# Fitting an antibody to a MIP18 family-like protein

The target is a MIP18 family-like domain-containing protein from Chloroflexota, or possibly one domain of it: MTENTEDVVLEALRGVIDPEIGLNVVELGLIRDLEVENGHTKITMILTTPFCPYGPAMIEQVRRTADEASGGTTEVEIGTELWDPSMMEEGAGGDWGLF

The starting binder is an antibody Fv: VH: QVQLQESGAGLVKPSETLSLTCGVAGGSSSKALYSWIRQPPGKGLEWIGEIYGSDDTNYNPSLKSRVTISVDTSKSQFSLKLSSVTAADTAVYYCARLESDRLESESTQYWGQGTLVTVSS VL: DIQMTQSPSILSASVGDRVTITCRASQSIYTFLAWYQQKPGKAPTLVIYDASSRASGVPSRFSGTESGTEFTLTISSLQPDDFATYYCQQLYSDPSTFGQGTKLEIK

Co-folded model of the target and the binder:
């Protein structure tokens, strides 16, 4: 039951773009955990750099997008993992000269 | 290693424009966050504003109508202009640069030594 | 604007003491919190970023923690070099704001 909602939320989050990189938060691997329970979504998110000036806007957009997709409420937490290009989905960074 | 140094007039008359330049030596990235922060003598720190890249600015709303921050990448400089100054604008002015390295997942922050600007007739 | 309420304003302590300084944000700032040390006549220097990460070269006796909107800087065993003024800064919402400072004085 919750797996379908989790998948729906995760796919919706592909609409949230990191404006510095031009890739979405899911293909960048920024969504580290996502659980939906009783209409409440808990997301663990990271950023590609500690002092990202677009971080606050992306966090708010993730929350709003998850709310809309689940029809419920969302809590976002910032994870402690350090972002690494290997966290990206296969193919997202392969021919990409970001680094 | 990055070094920042503030420069500009240390004495400005009321109603005139305070103008400071921060010289940046060392940094290699064009995408850094540059900030201006001030500190009145004996008081706390106040964020004035910042610029990311060459044109993405954000200013303290209490100062927004009087502040301009800009970058001159050809000179490795960024600047602060604060118009219509009063004695309340007397402070030590700091420039700062925040750098991040995505591959190392590290961040460093550099501050200039600060320059006192006094607003007095 | 997000208010950063820092306490105490002045803290008297001795070398070897464990001290804590707190900042409370008026709303959620997630982990967008930095701690700075400032000595008289000098620029602030970064001690902690992302609420709990030590900046390069900062001794391990410095640590940062968070719980909700409360952030704590701890110095586990004060050294003579640690007597200074400490500030927190939120970097979540514009305008970025600082706490009013904590002067850490020798007793």
């Amino acid at each position: 039951m919750t797996e379908n909602t989790e998948d729906v939320v995760l796919e919706a989050l592909r609409g949230v773009i990191d404006p510095e990189i031009g890739l979405n938060v899911v293909e960048l691997g920024l969504i580290r955990d996502l659980e939906v329970e009783n209409g409440h979504t808990k997301i663990t998110m990271i950023l590609t750099t500690p002092f990202c000036p677009y971080g606050p806007a992306m966090i708010e957009q993730v929350r709003r997008t998850a709310d809309e997709a689940s029809g419920g409420t969302t809590e976002v937490e910032i994870g402690t993992e350090l972002w690494d290009p290997s966290m990206m989905e296969e193919g997202a960074g392969g021919d990409w000269g970001l680094f | 290693q990055v070094q920042l140094q503030e420069s500009g007039a240390g004495l400005v008359k009321p109603s005139e424009t305070l103008s400071l330049t921060c010289g940046v030596a060392g940094g290699s990235s064009s995408k850094a966050l540059y900030s201006w922060i001030r500190q009145p003598p004996g008081k706390g720190l106040e964020w004035i504003g910042e610029i990311y890249g060459s044109d993405d600015t954000n200013y303290n709303p209490s100062l927004k109508s009087r502040v301009t921050i800009s970058v001159d990448t050809s000179k490795s400089q960024f600047s602060l202009k604060l118009s219509s100054v009063t004695a309340a604008d007397t402070a030590v002015y700091y420039c700062a640069r925040l750098e991040s390295d995505r591959l190392e997942s590290e961040s460093t922050q550099y501050w200039g030594q600060g320059t006192l600007v006094t607003v007095s007739s | 604007d997000i208010q950063m309420t820092q306490s105490p304003s002045i803290l008297s302590a001795s070398v070897g003491d464990r001290v804590t300084i707190t900042c409370r944000a008026s709303q959620s700032i997630y982990t967008f919190l930095a701690w700075y040390q400032q000595k008289p006549g000098k620029a602030p220097t970064l001690v902690i970023y992302d609420a709990s990460s030590r900046a390069s070269g900062v001794p391990s006796r410095f640590s940062g923690t968070e719980s909700g909107t409360e952030f704590t800087l701890t110095i586990s065993s004060l050294q003579p070099d640690d007597f200074a003024t400490y500030y927190c800064q939120q970097l979540y919402s514009d305008p970025s704001t600082f706490g009013q400072g904590t002067k850490l004085e020798i007793k």

The site centres on a target loop running from L47 to P53, with hydrophobic F51 along it. Beside it lie Y54, P56 and I59 in a helical stretch, acidic E20, and a patch including L82, W83 and F99.

Binder residues are marked heavy or light, and all others belong to the target. Numbering is sequential along each chain. Every structure and effect here comes from computational prediction, not measurement.

## 1. Heavy Y52F

Problem: Heavy Y52, in CDR-H2, hydrogen-bonds to E20 and rests against E20, P53 and Y54. Is heavy Y52F a better binder, a worse one, or equivalent?

Solution: Predicted to be about equivalent, so the starting design remains the running best. Phenylalanine keeps P53 and Y54 but loses E20, and heavy L103 leaves F99. The hydroxyl appears dispensable.

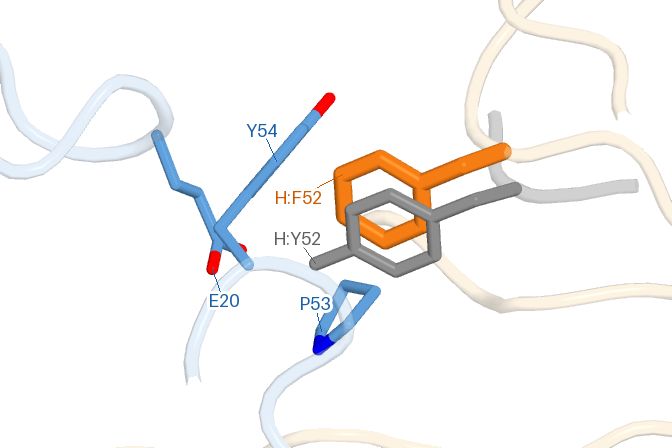
Heavy Y52F, with the old side chain gray, the new one orange, and target E20, P53 and Y54 blue. These views use one predicted model apiece and draw its polar contacts as dashes; only those that persist from model to model count as bonds in the text.

## 2. Light Y92V

Problem: Light Y92, in CDR-L3, lies against P56. What does light Y92V do to complex formation?

Solution: Complex formation is predicted to be disfavoured, and tyrosine stays. The mutant has no reliable modelled placement, but valine may be a poor substitute for a flat ring against proline.

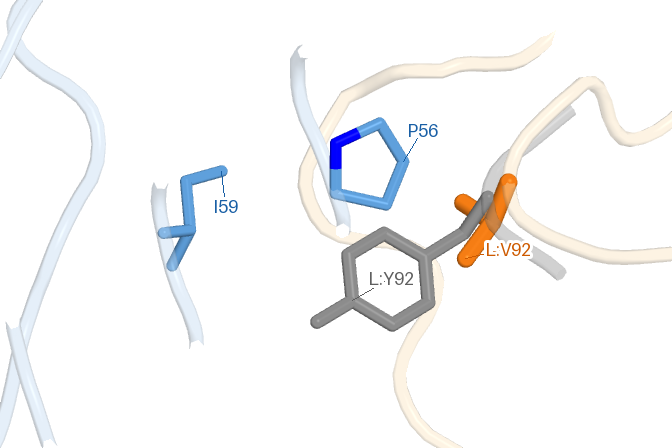
Light Y92V beside target P56 and I59.

## 3. Heavy S107W

Problem: Heavy S107, in CDR-H3, touches P50 and F51. Relative to the running best, does heavy S107W bind more tightly or more loosely?

Solution: More loosely, by prediction, so serine stays. Tryptophan touches F51 but not P50, and heavy R102 loses F99. The bulky ring probably disturbs how CDR-H3 sits.

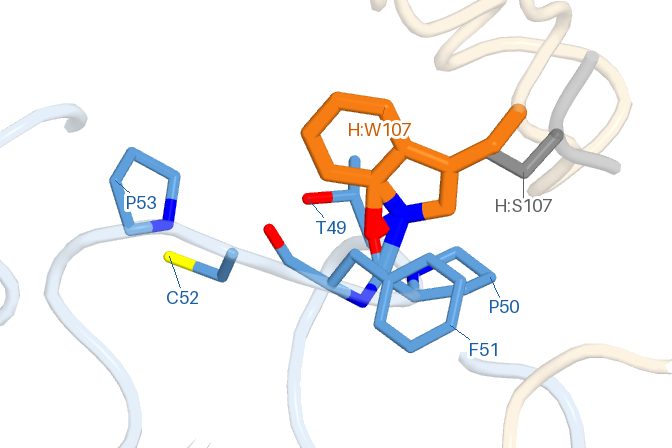
Heavy S107W with the target loop from T49 to P53.

## 4. Heavy Y52H

Problem: Heavy Y52 spans E20, P53 and Y54. Is heavy Y52H better, worse, or equivalent?

Solution: Computed binding is roughly equivalent, and the change is not kept. Histidine gives up E20 and P53, but touches Y54 and hydrogen-bonds to it. A smaller, polar ring apparently serves too.

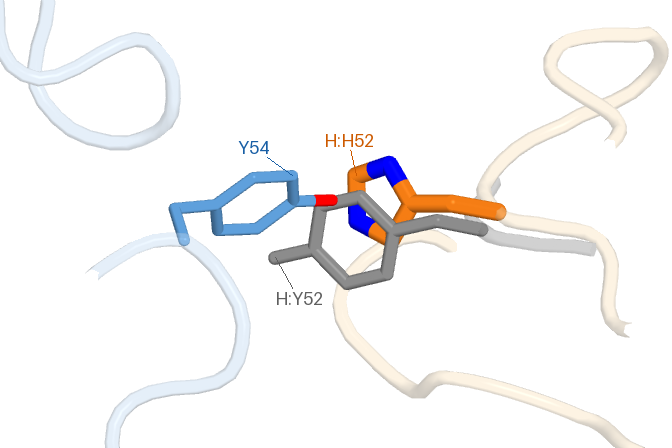
Heavy Y52H near target Y54, with the old binder laid onto the new pose.

## 5. Heavy Y52V

Problem: Heavy Y52V replaces the ring contacting E20, P53 and Y54 with a short, branched side chain. How does complex formation respond?

Solution: It is predicted to be strongly disfavoured, so tyrosine remains. No trustworthy pose emerges. Since phenylalanine and histidine are tolerated, the likely requirement is a ring that reaches Y54.

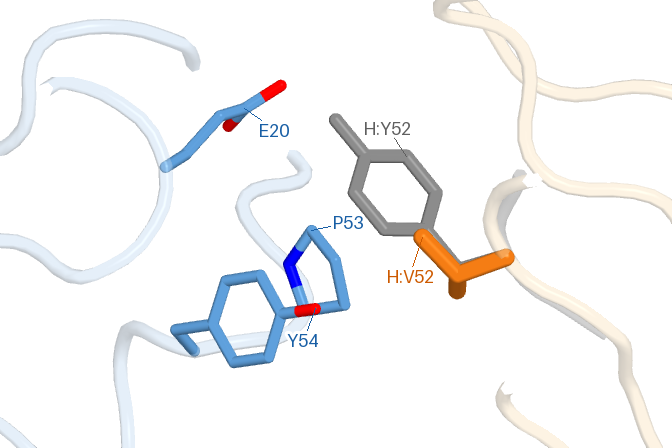
Heavy Y52V laid onto the earlier design's pose, with target E20, P53 and Y54.

## 6. Heavy S100Q

Problem: Heavy S100, in CDR-H3, sits against T49. Is heavy S100Q a tighter or a looser binder?

Solution: Neither; predicted affinity roughly matches the running best, which stands. Glutamine hydrogen-bonds to T49 and the F51 backbone and touches F51, while heavy S107 loses P50. The new bonds may only repay the cost of shedding water.

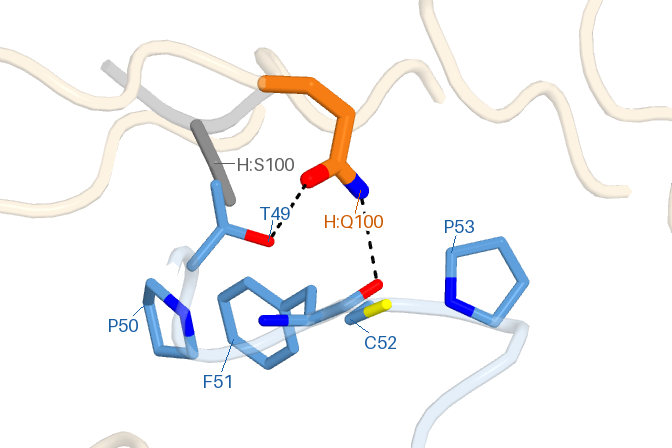
Heavy S100Q along target T49 to P53.

## 7. Heavy S105Q

Problem: Heavy S105, in CDR-H3, touches L82 and hydrogen-bonds to the W83 backbone. Is heavy S105Q better, worse, or equivalent?

Solution: A far better binder, by prediction, and the new running best. Glutamine keeps L82 and bonds to the T48 backbone instead, while heavy S107 loses P50. The longer reach plausibly lets the amide fasten CDR-H3 to the target's central loop.

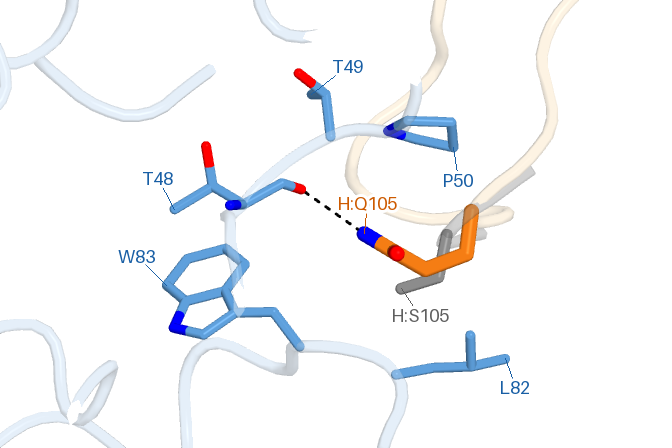
Heavy S105Q among target T48, T49, P50, L82 and W83.

## 8. Light Y92I

Problem: Light Y92I exchanges the ring on P56 for a branched hydrocarbon. What happens to complex formation?

Solution: It is predicted to be heavily disfavoured, and the change is dropped. Isoleucine still touches P56, so contacts alone do not explain the loss. Taken with valine, it suggests a need for a broad aromatic face.

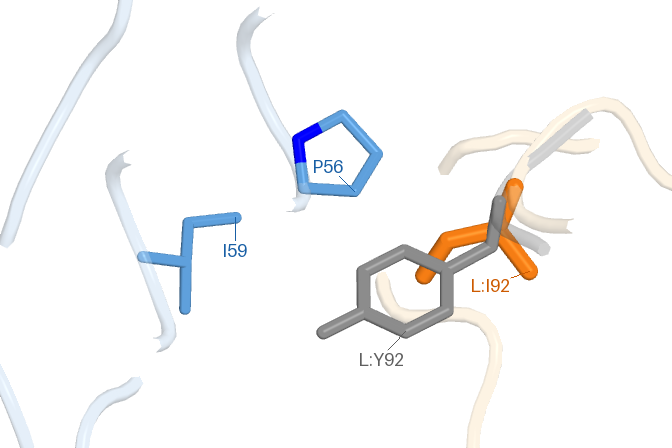
Light Y92I beside target P56 and I59.

## 9. Heavy Q105E

Problem: Heavy Q105 bonds to the T48 backbone and leans on L82. Does heavy Q105E bind more tightly or more loosely?

Solution: Expected binding is much looser, so glutamine stays. The complex cannot be modelled with confidence. Glutamate has a similar shape, but its charged side chain cannot donate a hydrogen bond to a backbone carbonyl, which may be what matters.

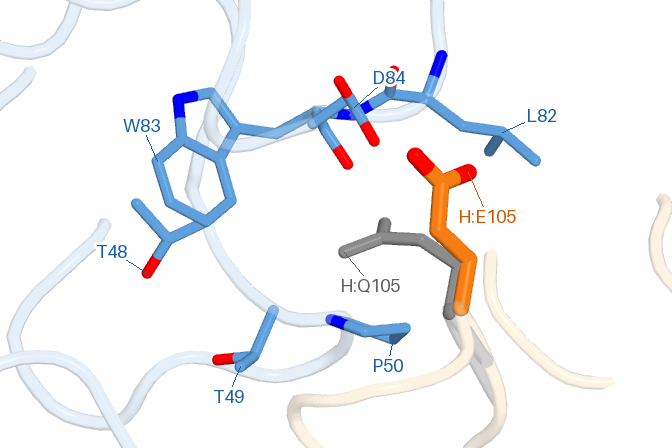
Heavy Q105E laid onto the earlier design's pose, near target T48, L82, W83 and D84.

## 10. Heavy R102Y

Problem: Heavy R102, in CDR-H3, forms a salt bridge with E20, hydrogen-bonds to T48, and touches I21, T48, T49 and W83. Is heavy R102Y better, worse, or equivalent?

Solution: A worse binder in the prediction, so arginine is retained. Tyrosine contacts only F99. It seemingly cannot replace a positive charge on a long, flexible stem.

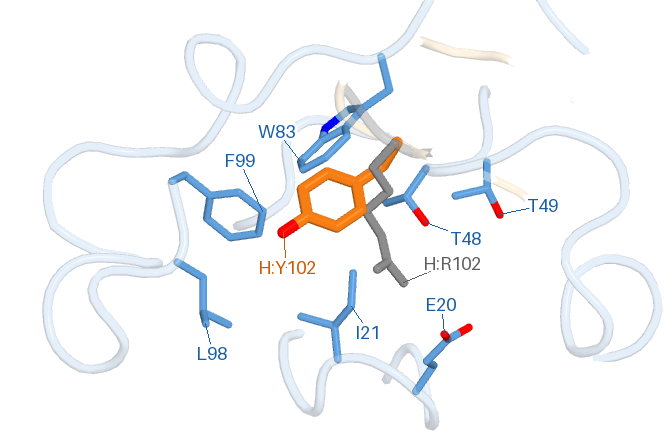
Heavy R102Y with target E20, I21, T48, W83 and F99.

## 11. Light A34R

Problem: Light A34, in CDR-L1, touches F51. How does light A34R affect complex formation?

Solution: It is predicted to be sharply disfavoured, and alanine remains. There is no dependable structure to inspect, but arginine probably crowds F51 and buries a charge beside it.

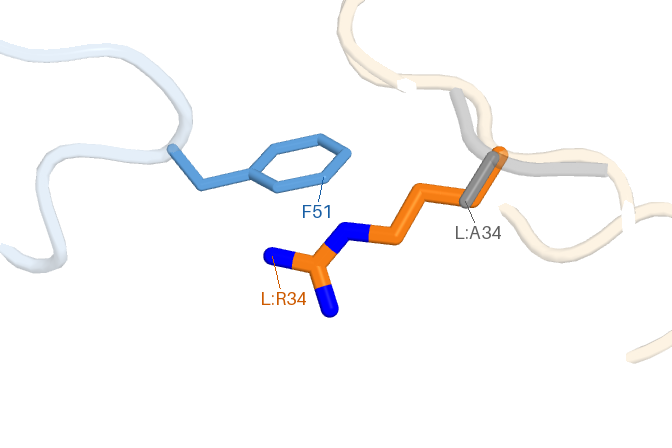
Light A34R laid onto the earlier design's pose, with target F51.

## 12. Light F32T

Problem: Light F32, in CDR-L1, nestles against L47, G55, P56 and I59. Is light F32T a tighter or a looser binder?

Solution: Looser, as modelled, so phenylalanine stays. Threonine touches only I78. Light Y30 loses I59, light Y92 loses P56, and heavy S100 loses its bond to the P50 backbone. Heavy S107 now bonds to that backbone, light Y30 bonds to E75, and heavy L33 meets P53. These gains apparently cannot replace hydrophobic packing on the helix.

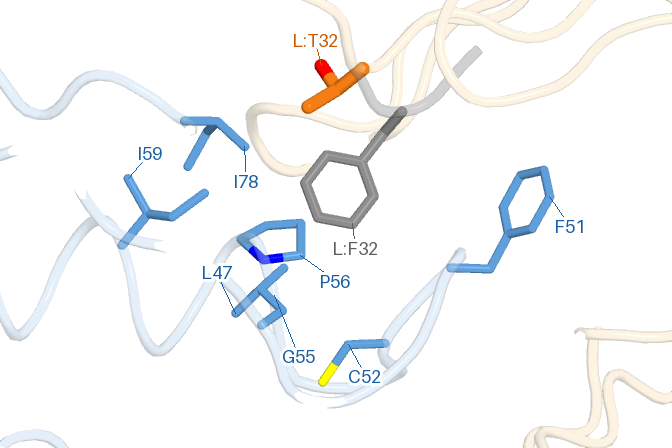
Light F32T with target L47, G55, P56, I59 and I78.

## 13. Heavy Q105I

Problem: Heavy Q105I puts a hydrocarbon where glutamine meets L82 and the T48 backbone. Better, worse, or equivalent?

Solution: Predicted binding is far worse, and the change is discarded. Isoleucine only grazes L82 and W83. Heavy Q109 gains F51, but heavy S100 and heavy R102 lose T49, and heavy S100 loses its P50 backbone bond. Alongside serine and glutamate, this suggests the position needs both reach and a hydrogen-bond donor.

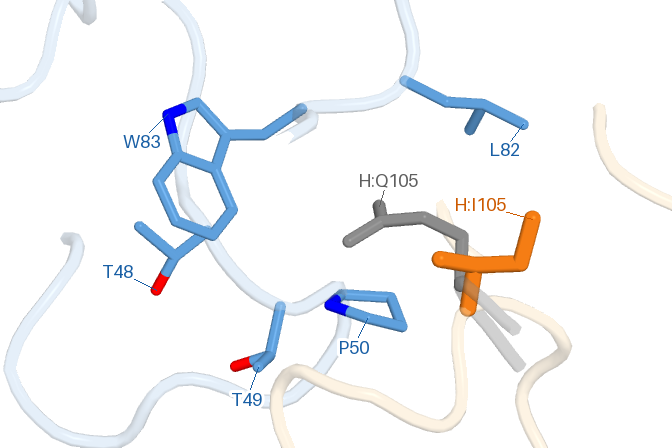
Heavy Q105I among target T48, T49, P50, L82 and W83.

## 14. Light L91Y

Problem: Light L91, in CDR-L3, rests on F51. What does light L91Y do to complex formation?

Solution: Complex formation is predicted to be favoured, making this mutant the running best. Tyrosine still meets F51, now joined by light L46. Heavy L103 gains P85 and heavy S107 bonds to the P50 backbone, while heavy R102 loses its T48 hydrogen bond and both it and heavy S100 leave T49. Ring-to-ring packing may be the benefit, though the wider shifts could contribute.

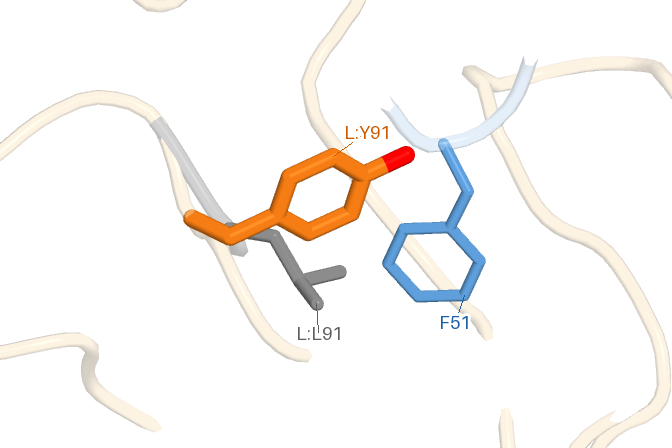
Light L91Y beside target F51.

## 15. Heavy L103F

Problem: Heavy L103, in CDR-H3, touches P85 and F99. Does heavy L103F bind more tightly or more loosely?

Solution: Neither; computed affinity is about the same, and leucine stays. Phenylalanine keeps P85 but loses F99, suggesting that this particular contact with F99 matters little.

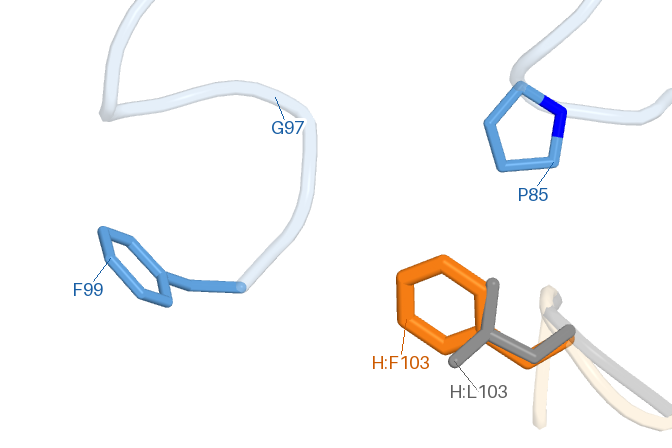
Heavy L103F with target P85, G97 and F99.

## 16. Heavy L98F

Problem: Heavy L98, in CDR-H3, lies against F51. Is heavy L98F better, worse, or equivalent?

Solution: Predicted to be a worse binder, so leucine is kept. Phenylalanine still touches F51, heavy R102 regains its T48 bond, and light Y49 meets P50. However, heavy Y52 loses its packing against E20, and heavy S107 its P50 backbone bond. The larger ring may nudge an already snug interface out of line.

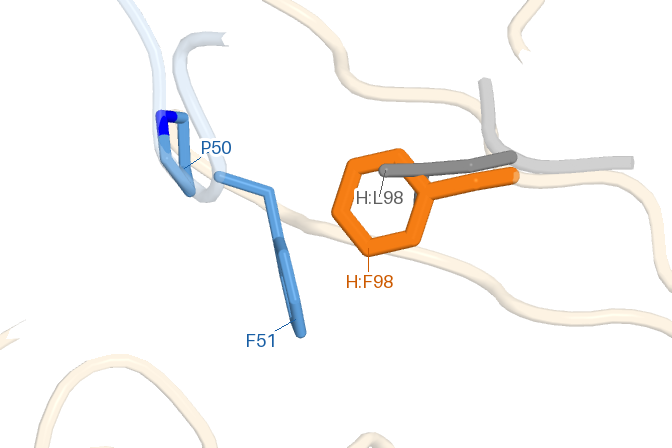
Heavy L98F beside target P50 and F51.

## The final design and what the target wants

The best design is heavy S105Q + light L91Y. It is predicted to bind far better than the start, with a confidently modelled interface.

Its sequence is: VH: QVQLQESGAGLVKPSETLSLTCGVAGGSSSKALYSWIRQPPGKGLEWIGEIYGSDDTNYNPSLKSRVTISVDTSKSQFSLKLSSVTAADTAVYYCARLESDRLEQESTQYWGQGTLVTVSS VL: DIQMTQSPSILSASVGDRVTITCRASQSIYTFLAWYQQKPGKAPTLVIYDASSRASGVPSRFSGTESGTEFTLTISSLQPDDFATYYCQQYYSDPSTFGQGTKLEIK

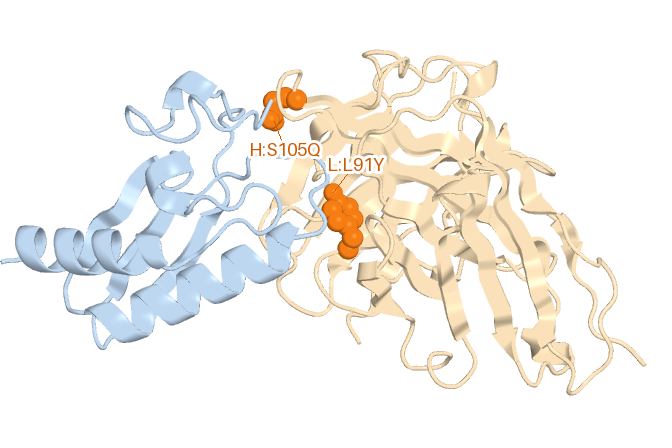
The final complex, with the target pale blue, the binder pale orange, and the side chains changed by heavy S105Q + light L91Y as orange spheres.

The predictions favour a binder that holds the central loop by both backbone and side chains. At heavy 105 they prefer glutamine, whose neutral amide reaches the T48 backbone, over serine, glutamate or isoleucine. Around F51 they favour tyrosine at light 91, leucine at heavy 98, and small residues at light 34 and heavy 107.

Along the helix, the predictions favour aromatic rings at heavy 52, light 32 and light 92. Arginine at heavy 102 supplies a partner for E20, while heavy 100 and heavy 103 each tolerate the alternative tried.

The changes to avoid, on these predictions, are trading those rings for branched side chains, removing the arginine, and adding bulk at light 34, heavy 98 or heavy 107.